# Variants of an antibody Fv against a bacterial DUF4258 domain-containing protein

The target was a bacterial DUF4258 domain-containing protein: MGQLFETIRQLVASERYVVGLHAVERLQERGIMEWQAVAGLEDGQLIEERPSAEPNPVVEGLELLPDGTPIKAVWAHLTRTGAAKPVTVHFFDRR

The starting Fv had a heavy chain (HC) and a light chain (LC), each numbered sequentially: VH: EVQLVQSGAEVKKPGSSVKVSCKASGGSFSYYILSWVRQAPGQGLEWMGGILALFDFINYAQKFQGRVTITADESTSTAYMELSSLRSEDTAVYYCARGGVGEGGKANDSWGQGTLVTVSS VL: NFMLTQPHSVSESPGKTVTISCTRSSGNIGKSYVYWYQQRPGSAPTTVIYRNNNRPSGVPDRFSGSIDSSSNSASLTISGLKTEDEADYYCQSVDVKLPSVVFGGGTKLTVL

Backbone model:
């Protein structure tokens, strides 16, 4: 069980997260609304934790979009401010 | 574009099992949820279950829990649905369907041609 | 779990416009994606609308989809009706919590 992943999930559930302008642009480029990435984390599954990542610890999670489409979401724990931040998302279908 | 090709029609006796195959071509197999959906004569579409093979994520409709088994063989890009303890009301066309979208939000869904399973004594 | 309710049948004349409704029993339809499928007799379903209001390649622009959050419903609208539009139409959404797929009961469109 990933402690960092649970920390991030709890931060997001308590609305302690920030979404930067760059992250909004990346989500929009992929046809993903901010609230979808946030909501998908509630029932998300851990893929990988990178607690030593710079500048902040990150996790990779499996999330389902509202139509069941799987995405990989990368979330950071902003340890200075005690918030979570979505860094990027990827569809698994790559060509 | 993805094409889904299913195995041929079957006639089965009550109490037996049937296993229907669904082979995907022209696209990634394991990165999308593949669903099994059936349709009895004159009836609507009924979801039976689905699989996301990349993560061994399998879920069944409550109605079929215990009688249906969904598997996938990634090496052949083939999914399988096995329904056991067949009854006459299991007579239906069985579809595999791939849903969802690819990168950029573009449609990437497809339906197989269907497999008629007839359960008769 | 939620249900999707569609009218059992609708009919309209060629050249006219028809709207098929799909009402969600619980939860917020605005937080979901609705897909629409066309099924002609003897054939597999095909997607005519994905993610509420998008058309796959090859689907005519006279097919459109919409969401009405106030009535918690989705609609498929077919303008300039043609006789080949005569088919069964199903709405579909996903319950991501289970997860599971939910289909509407289907609507038979007759073009008179």
């Amino acid at each position: 069980m990933g402690q960092l992943f649970e920390t991030i999930r709890q931060l997001v559930a308590s609305e302690r997260y920030v979404v930067g302008l760059h992250a909004v642009e990346r989500l929009q480029e992929r046809g993903i609304m901010e609230w979808q990435a946030v909501a998908g984390l509630e029932d998300g599954q851990l893929i990988e934790e990178r607690p030593s990542a710079e500048p902040n610890p990150v996790v990779e999670g499996l999330e389902l979009l509202p139509d069941g489409t799987p995405i990989k979401a990368v979330w950071a724990h902003l340890t200075r401010t005690g918030a979570a931040k979505p860094v990027t998302v990827h569809f698994f279908d790559r060509r | 574009e993805v094409q889904l090709v299913q195995s041929g029609a079957e006639v089965k006796k009550p109490g037996s099992s049937v296993k229907v195959s669904c082979k995907a071509s022209g696209g990634s197999f394991s990165y999308y949820i593949l669903s099994w959906v059936r349709q009895a004569p004159g009836q609507g579409l009924e979801w039976m279950g689905g699989i996301l093979a990349l993560f061994d994520f399998i879920n069944y409709a409550q109605k079929f829990q215990g009688r249906v088994t969904i598997t996938a063989d990634e090496s052949t890009s083939t999914a399988y649905m096995e329904l056991s303890s067949l009854r006459s009301e299991d007579t239906a066309v069985y579809y595999c369907a791939r849903g969802g979208v690819g990168e950029g939000g573009k449609a990437n869904d497809s339906w197989g041609q269907g497999t008629l399973v007839t359960v008769s004594s | 779990n939620f249900m999707l309710t569609q009218p059992h049948s609708v009919s309209e004349s060629p050249g006219k416009t028809v709207t098929i409704s799909c009402t969600r029993s619980s939860g917020n339809i605005g937080k979901s994606y609705v897909y629409w499928y066309q099924q002609r007799p003897g054939s597999a379903p095909t997607t005519v609308i994905y993610r509420n209001n998008n058309r796959p390649s090859g689907v005519p622009d006279r097919f459109s989809g919409s969401i009405d959050s106030s009535s918690n419903s989705a609609s498929l609208t077919i303008s300039g009706l043609k006789t080949e539009d005569e088919a069964d139409y199903y709405c579909q959404s996903v319950d991501v919590k289970l997860p599971s797929v939910v289909f509407g009961g289907g609507t038979k469109l007759t073009v008179l």

All structures and binding outcomes here were predicted by computation rather than measured.

## LC Tyr35→Thr

LC Tyr35, in CDR-L1, lay against the target's loop residue Asp67 and hydrogen-bonded to it. According to the prediction, the Thr mutant bound worse than the running best, then the starting design. It could not be placed reliably, but threonine was probably too short to reach the carboxylate.

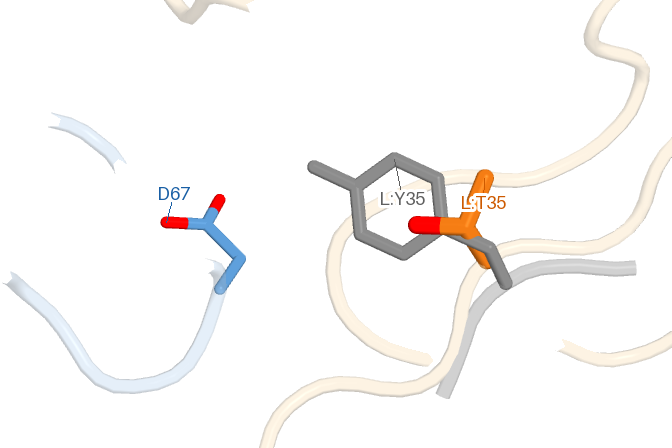
LC Tyr35→Thr beside target Asp67, with the old side chain in gray, the new one in orange and the target in blue. Each close-up shows one of several predicted models, with close polar atoms joined by dashes; the text counts only contacts that most of the models share.

## LC Val94→Phe

LC Val94, in CDR-L3, also rested on target Asp67. For the swap to Phe, the computed verdict was favorable, and this mutant became the running best. The ring still met Asp67, while HC Leu54, Phe55 and Glu103 lost contact with target Phe92, Ile47 and Phe91, respectively. The larger side chain may have filled space better, though the contacts alone did not explain the gain.

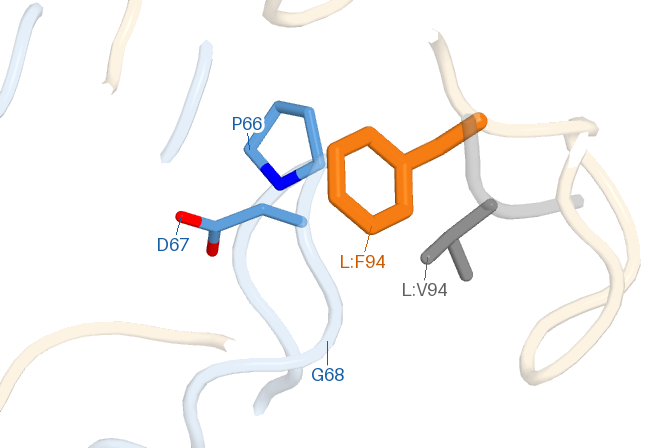
LC Val94→Phe with target Pro66, Asp67 and Gly68.

## LC Arg51→Phe

LC Arg51, in CDR-L2, formed a salt bridge with target Asp67. The binder bearing Phe here was predicted to engage the target far less tightly than the running best. No dependable binding geometry emerged. An uncharged ring could not replace the salt bridge and presumably left the aspartate without a counter-charge.

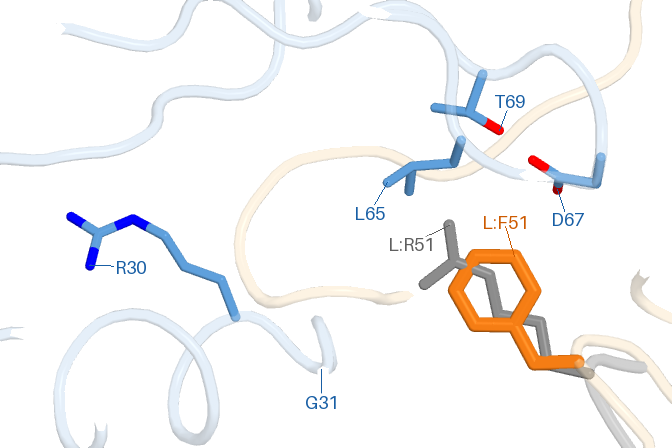
LC Arg51→Phe with target Arg30, Gly31, Leu65, Asp67 and Thr69.

## LC Lys31→Asp

LC Lys31, in CDR-L1, lay against Trp35 in a target helix. With Asp in its place, predicted affinity declined steeply from the running best. The mutant's contacts were uncertain. Lysine can offer an indole ring both a long hydrocarbon stem and a positive charge, and the short, negative aspartate probably suited that surface poorly.

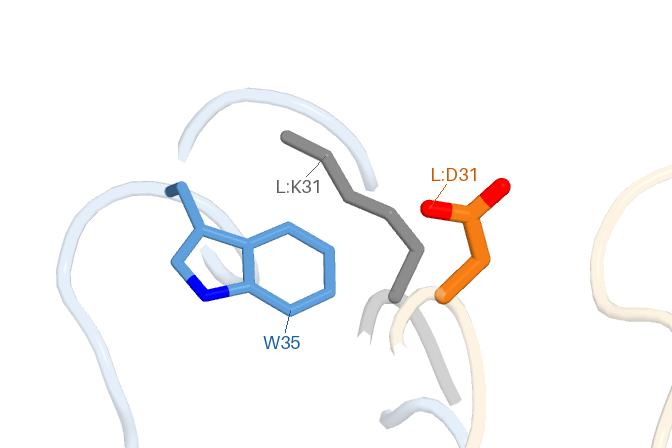
LC Lys31→Asp beside target Trp35.

## HC Gly102→Ile

HC Gly102, in CDR-H3, only grazed target Phe91 and Asp93. The swap to Ile was expected to leave the Fv binding less tightly than the running best. The modelled complex was too uncertain to show why. A branched side chain may have crowded the loop or disfavored a backbone shape available to glycine.

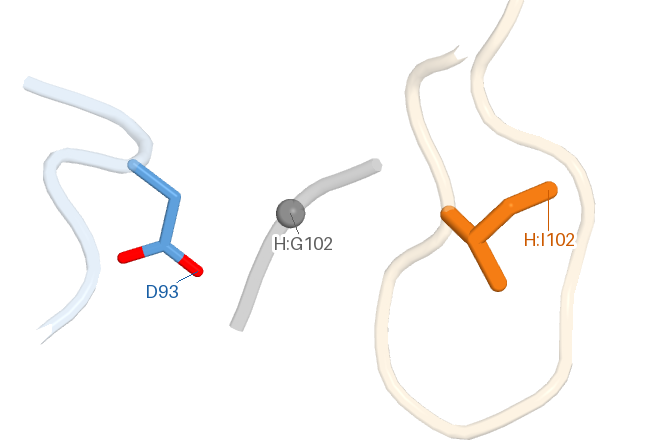
HC Gly102→Ile near target Asp93, with the mutant laid onto the earlier design's pose.

## LC Arg51→Val

This swap put a small hydrophobic residue in place of LC Arg51, the salt-bridge partner of target Asp67. According to the prediction, the mutant bound far worse than the running best. Its position on the target was unresolved, but valine's lack of both charge and reach was the likely cause.

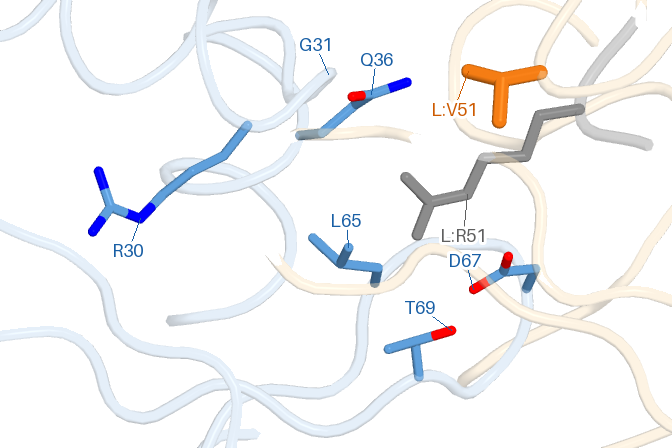
LC Arg51→Val with target Arg30, Gly31, Gln36, Leu65, Asp67 and Thr69.

## LC Phe94→Leu

LC Phe94 sat against target Asp67 in the running best. For Leu at this position, the computed verdict was unfavorable, and Phe was retained. The mutant gave no trustworthy contacts. Since valine and leucine both ranked below phenylalanine, the site seemed to reward a broad aromatic face more than hydrophobicity alone.

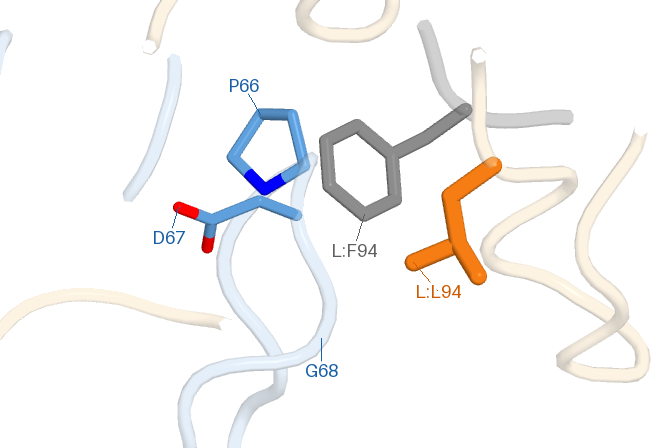
LC Phe94→Leu with target Pro66, Asp67 and Gly68.

## HC Leu52→Tyr

HC Leu52, in CDR-H2, made only glancing contact with target Leu64 and Gly68. The binder bearing Tyr was predicted to engage the target much less tightly than the running best. No reliable arrangement was found. The rigid phenol may have been too large, since light contact need not mean spare room.

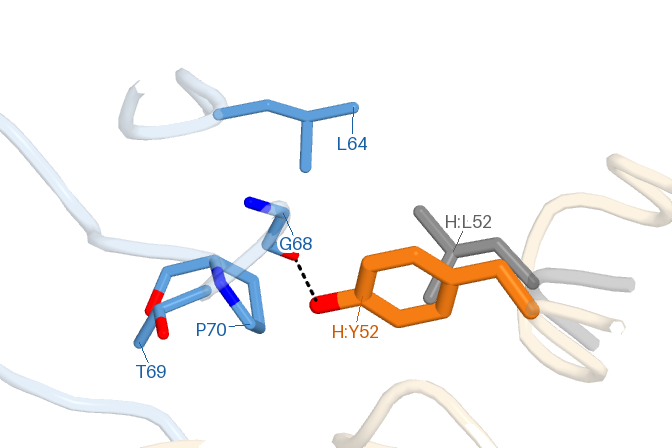
HC Leu52→Tyr with target Leu64, Gly68, Thr69 and Pro70.

## LC Tyr33→Arg

LC Tyr33, in CDR-L1, hydrogen-bonded to target Gln36 and lay across target Pro66 and Asp67. With Arg, predicted affinity fell far below that of the running best. The complex was poorly defined. Although arginine might pair with an aspartate, it probably could not reproduce tyrosine's combination of ring packing and a well-placed hydroxyl.

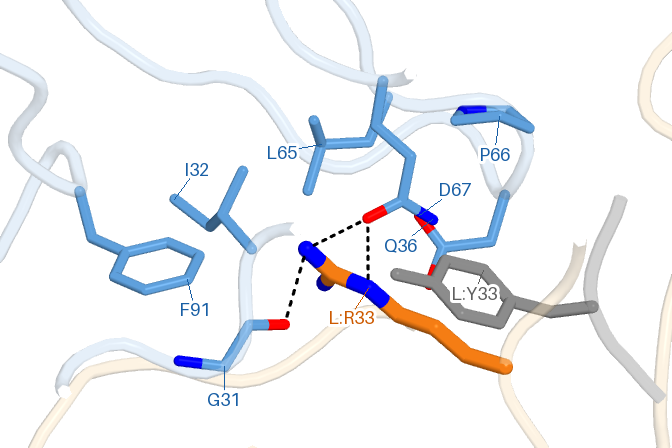
LC Tyr33→Arg with target residues including Gln36, Pro66 and Asp67.

## HC Tyr31→Ser

HC Tyr31, in CDR-H1, leaned on the target's loop residues Phe92 and Asp93. The swap to Ser was expected to leave the Fv binding more tightly, and it joined LC Phe94 in the running best. Serine touched only Phe92, while HC Leu54 and Glu103 regained contact with target Phe92 and Phe91, respectively. Removing bulk may have let the neighboring HC loops settle closer.

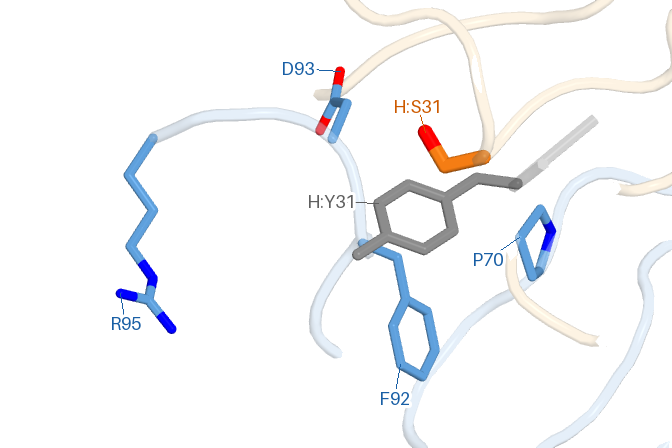
HC Tyr31→Ser with target Pro70, Phe92, Asp93 and Arg95.

## LC Tyr33→Arg in the HC Ser31 background

In the updated running best, LC Tyr33 hydrogen-bonded to target Gln36 and pressed against it, as well as target Pro66 and Asp67. According to the prediction, the Arg mutant bound far worse here too. It again lacked a credible placement, suggesting that the HC swap had not eased the need for this tyrosine.

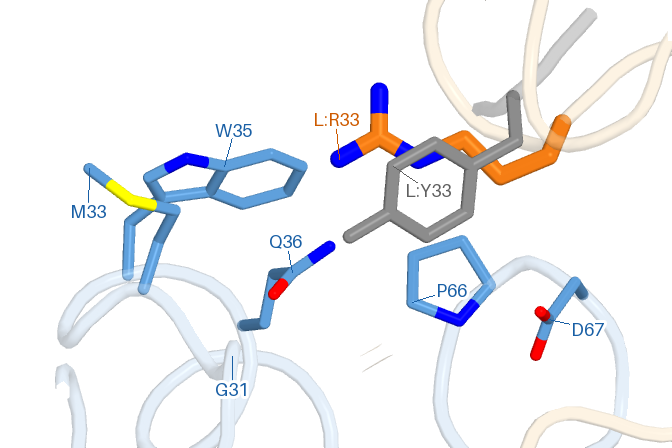
LC Tyr33→Arg with target Gly31, Met33, Trp35, Gln36, Pro66 and Asp67.

## LC Pro99→Arg

LC Pro99, in CDR-L3, had no consistent target contact in the running best. For the swap to Arg, the computed verdict was favorable, and it was carried forward. Arginine lay against target Leu64 and hydrogen-bonded to the backbone of target Asp43, although LC Arg51 lost a hydrogen bond to target Thr69. A long, positive side chain plausibly suited this hydrophobic spot bordered by acidic residues.

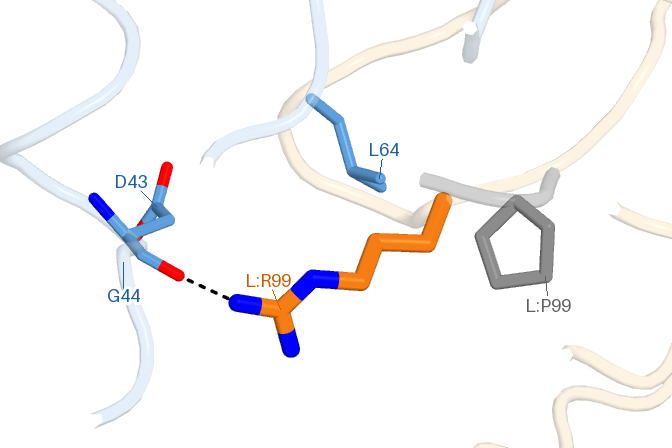
LC Pro99→Arg with target Asp43, Gly44 and Leu64, the old binder laid onto the new pose.

## HC Val101→Asp

HC Val101, in CDR-H3, hydrogen-bonded through its backbone to target Thr69. With Asp, predicted affinity dropped sharply from the running best. The hydrogen bond disappeared, and the new residue merely brushed target Asp93. The cost of burying a charge, or repulsion from Asp93, may have shifted the loop and its backbone contact.

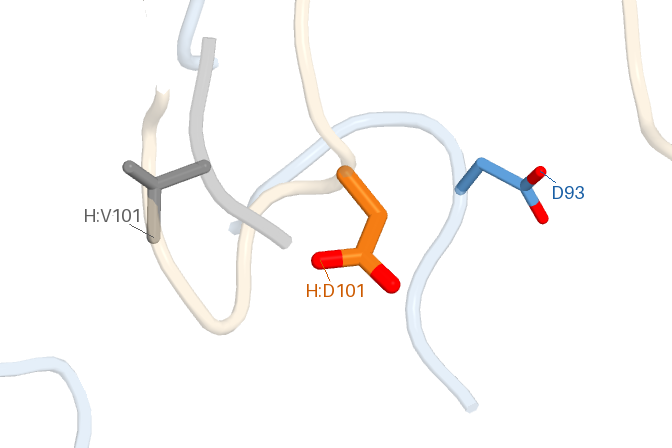
HC Val101→Asp near target Asp93, the old binder laid onto the new pose.

## LC Arg51→His

Histidine replaced LC Arg51, which was still ion-paired with target Asp67. The binder bearing it was predicted to engage the target far less tightly than the running best. Histidine nevertheless touched and hydrogen-bonded to Asp67. HC Ser28 and Val101 also gained packing against target Asp93 and Thr69, respectively, and HC Glu103 formed a salt bridge with target Arg30. These additions apparently could not compensate for exchanging arginine's charge for a mostly neutral ring.

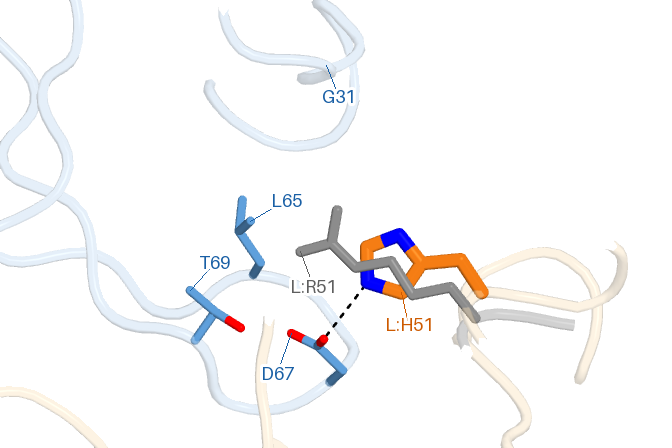
LC Arg51→His with target Gly31, Leu65, Asp67 and Thr69.

## LC Arg51→Thr

Here a short polar residue replaced the LC arginine that paired with target Asp67. The swap was expected to leave the Fv binding much less tightly than the running best. The modelled Fv sat differently, with LC Thr51 touching target Gln28 and hydrogen-bonding to it through the threonine backbone. This suggested that the salt bridge helped to set the binding orientation.

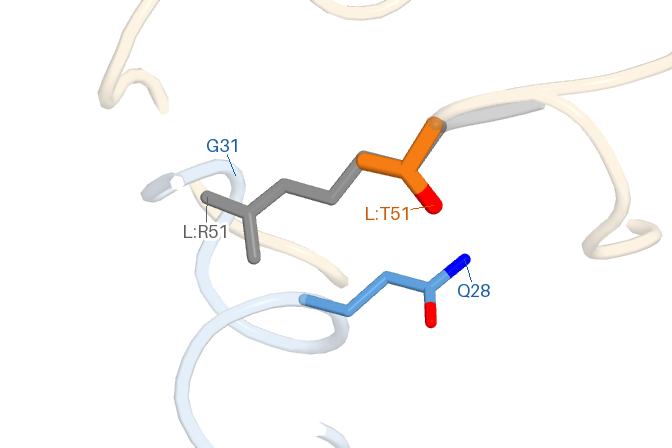
LC Arg51→Thr with target Gln28 and Gly31, the old binder laid onto the new pose.

## LC Arg99→Lys

LC Arg99 contacted target Leu64 and hydrogen-bonded to the backbone of target Asp43. According to the prediction, the Lys mutant bound about as well as the running best, which kept Arg. Lysine preserved the Leu64 contact without the hydrogen bond. That bond therefore seemed dispensable, leaving length or positive charge as the likelier advantage over proline.

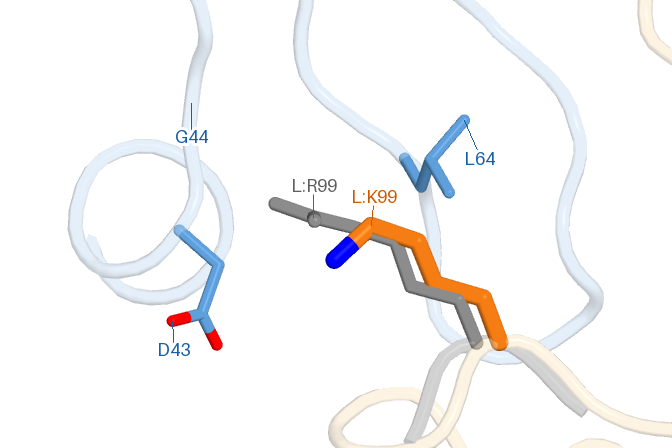
LC Arg99→Lys with target Asp43, Gly44 and Leu64.

## HC Ser31→Thr

HC Ser31 rested against target Phe92. For the swap to Thr, the computed verdict was essentially neutral, and Ser stayed in the running best. Threonine made the same contact, so the site apparently had room for an extra methyl group but gained little from it.

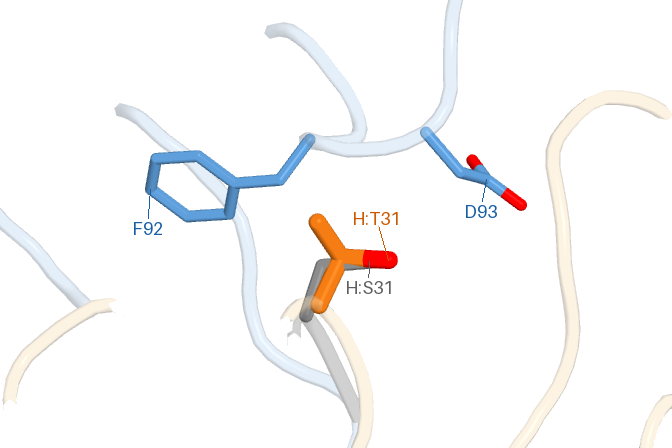
HC Ser31→Thr with target Phe92 and Asp93.

## HC Tyr31→Ser/LC Val94→Phe/LC Pro99→Arg

The best design overall carried these three swaps. Its interface was modelled with confidence, and it was predicted to bind far better than the starting design.

Its sequence was: VH: EVQLVQSGAEVKKPGSSVKVSCKASGGSFSSYILSWVRQAPGQGLEWMGGILALFDFINYAQKFQGRVTITADESTSTAYMELSSLRSEDTAVYYCARGGVGEGGKANDSWGQGTLVTVSS VL: NFMLTQPHSVSESPGKTVTISCTRSSGNIGKSYVYWYQQRPGSAPTTVIYRNNNRPSGVPDRFSGSIDSSSNSASLTISGLKTEDEADYYCQSFDVKLRSVVFGGGTKLTVL

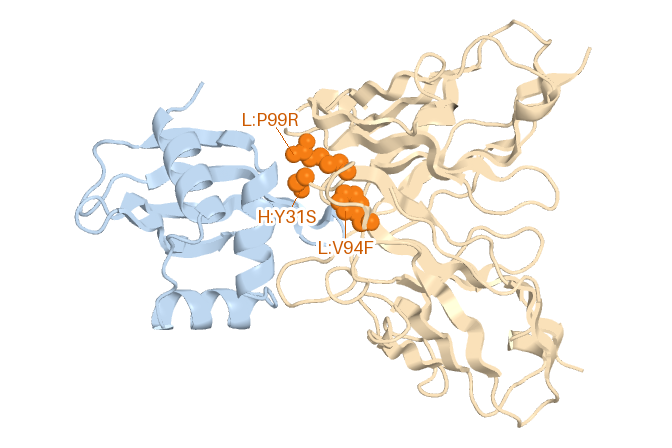
The whole final complex, with the target in pale blue, the binder in pale orange and the side chains that differ from the start as orange spheres.

The predictions favored a binder that surrounded the target's Pro66 and Asp67 loop. Arginine at LC 51 supplied the counter-charge to Asp67, and every replacement tried was heavily penalized. Aromatic residues were preferred around it: tyrosines at LC 33 and LC 35, hydrogen-bonded to target Gln36 and Asp67 respectively, and phenylalanine at LC 94, which in the final model covered target Leu64, Pro66, Asp67 and Gly68.

Farther out, the predictions favored long, positive side chains: lysine at LC 31 against target Trp35, and arginine or lysine at LC 99 against target Leu64. At HC 31, serine or threonine suited target Phe92 better than tyrosine did. Other modelled contacts went untested, including the salt bridges from LC Lys97 to target Glu42 and Asp43, the hydrogen bond from HC Tyr32 to target Asp93, and the packing of HC Phe55 against target Ile47, Leu62 and Phe92.

The changes to avoid, by these predictions, were loss of the LC 51 charge, removal of the rings around target Asp67, aspartate at LC 31 or HC 101, and added bulk in the form of tyrosine at HC 52 or isoleucine at HC 102.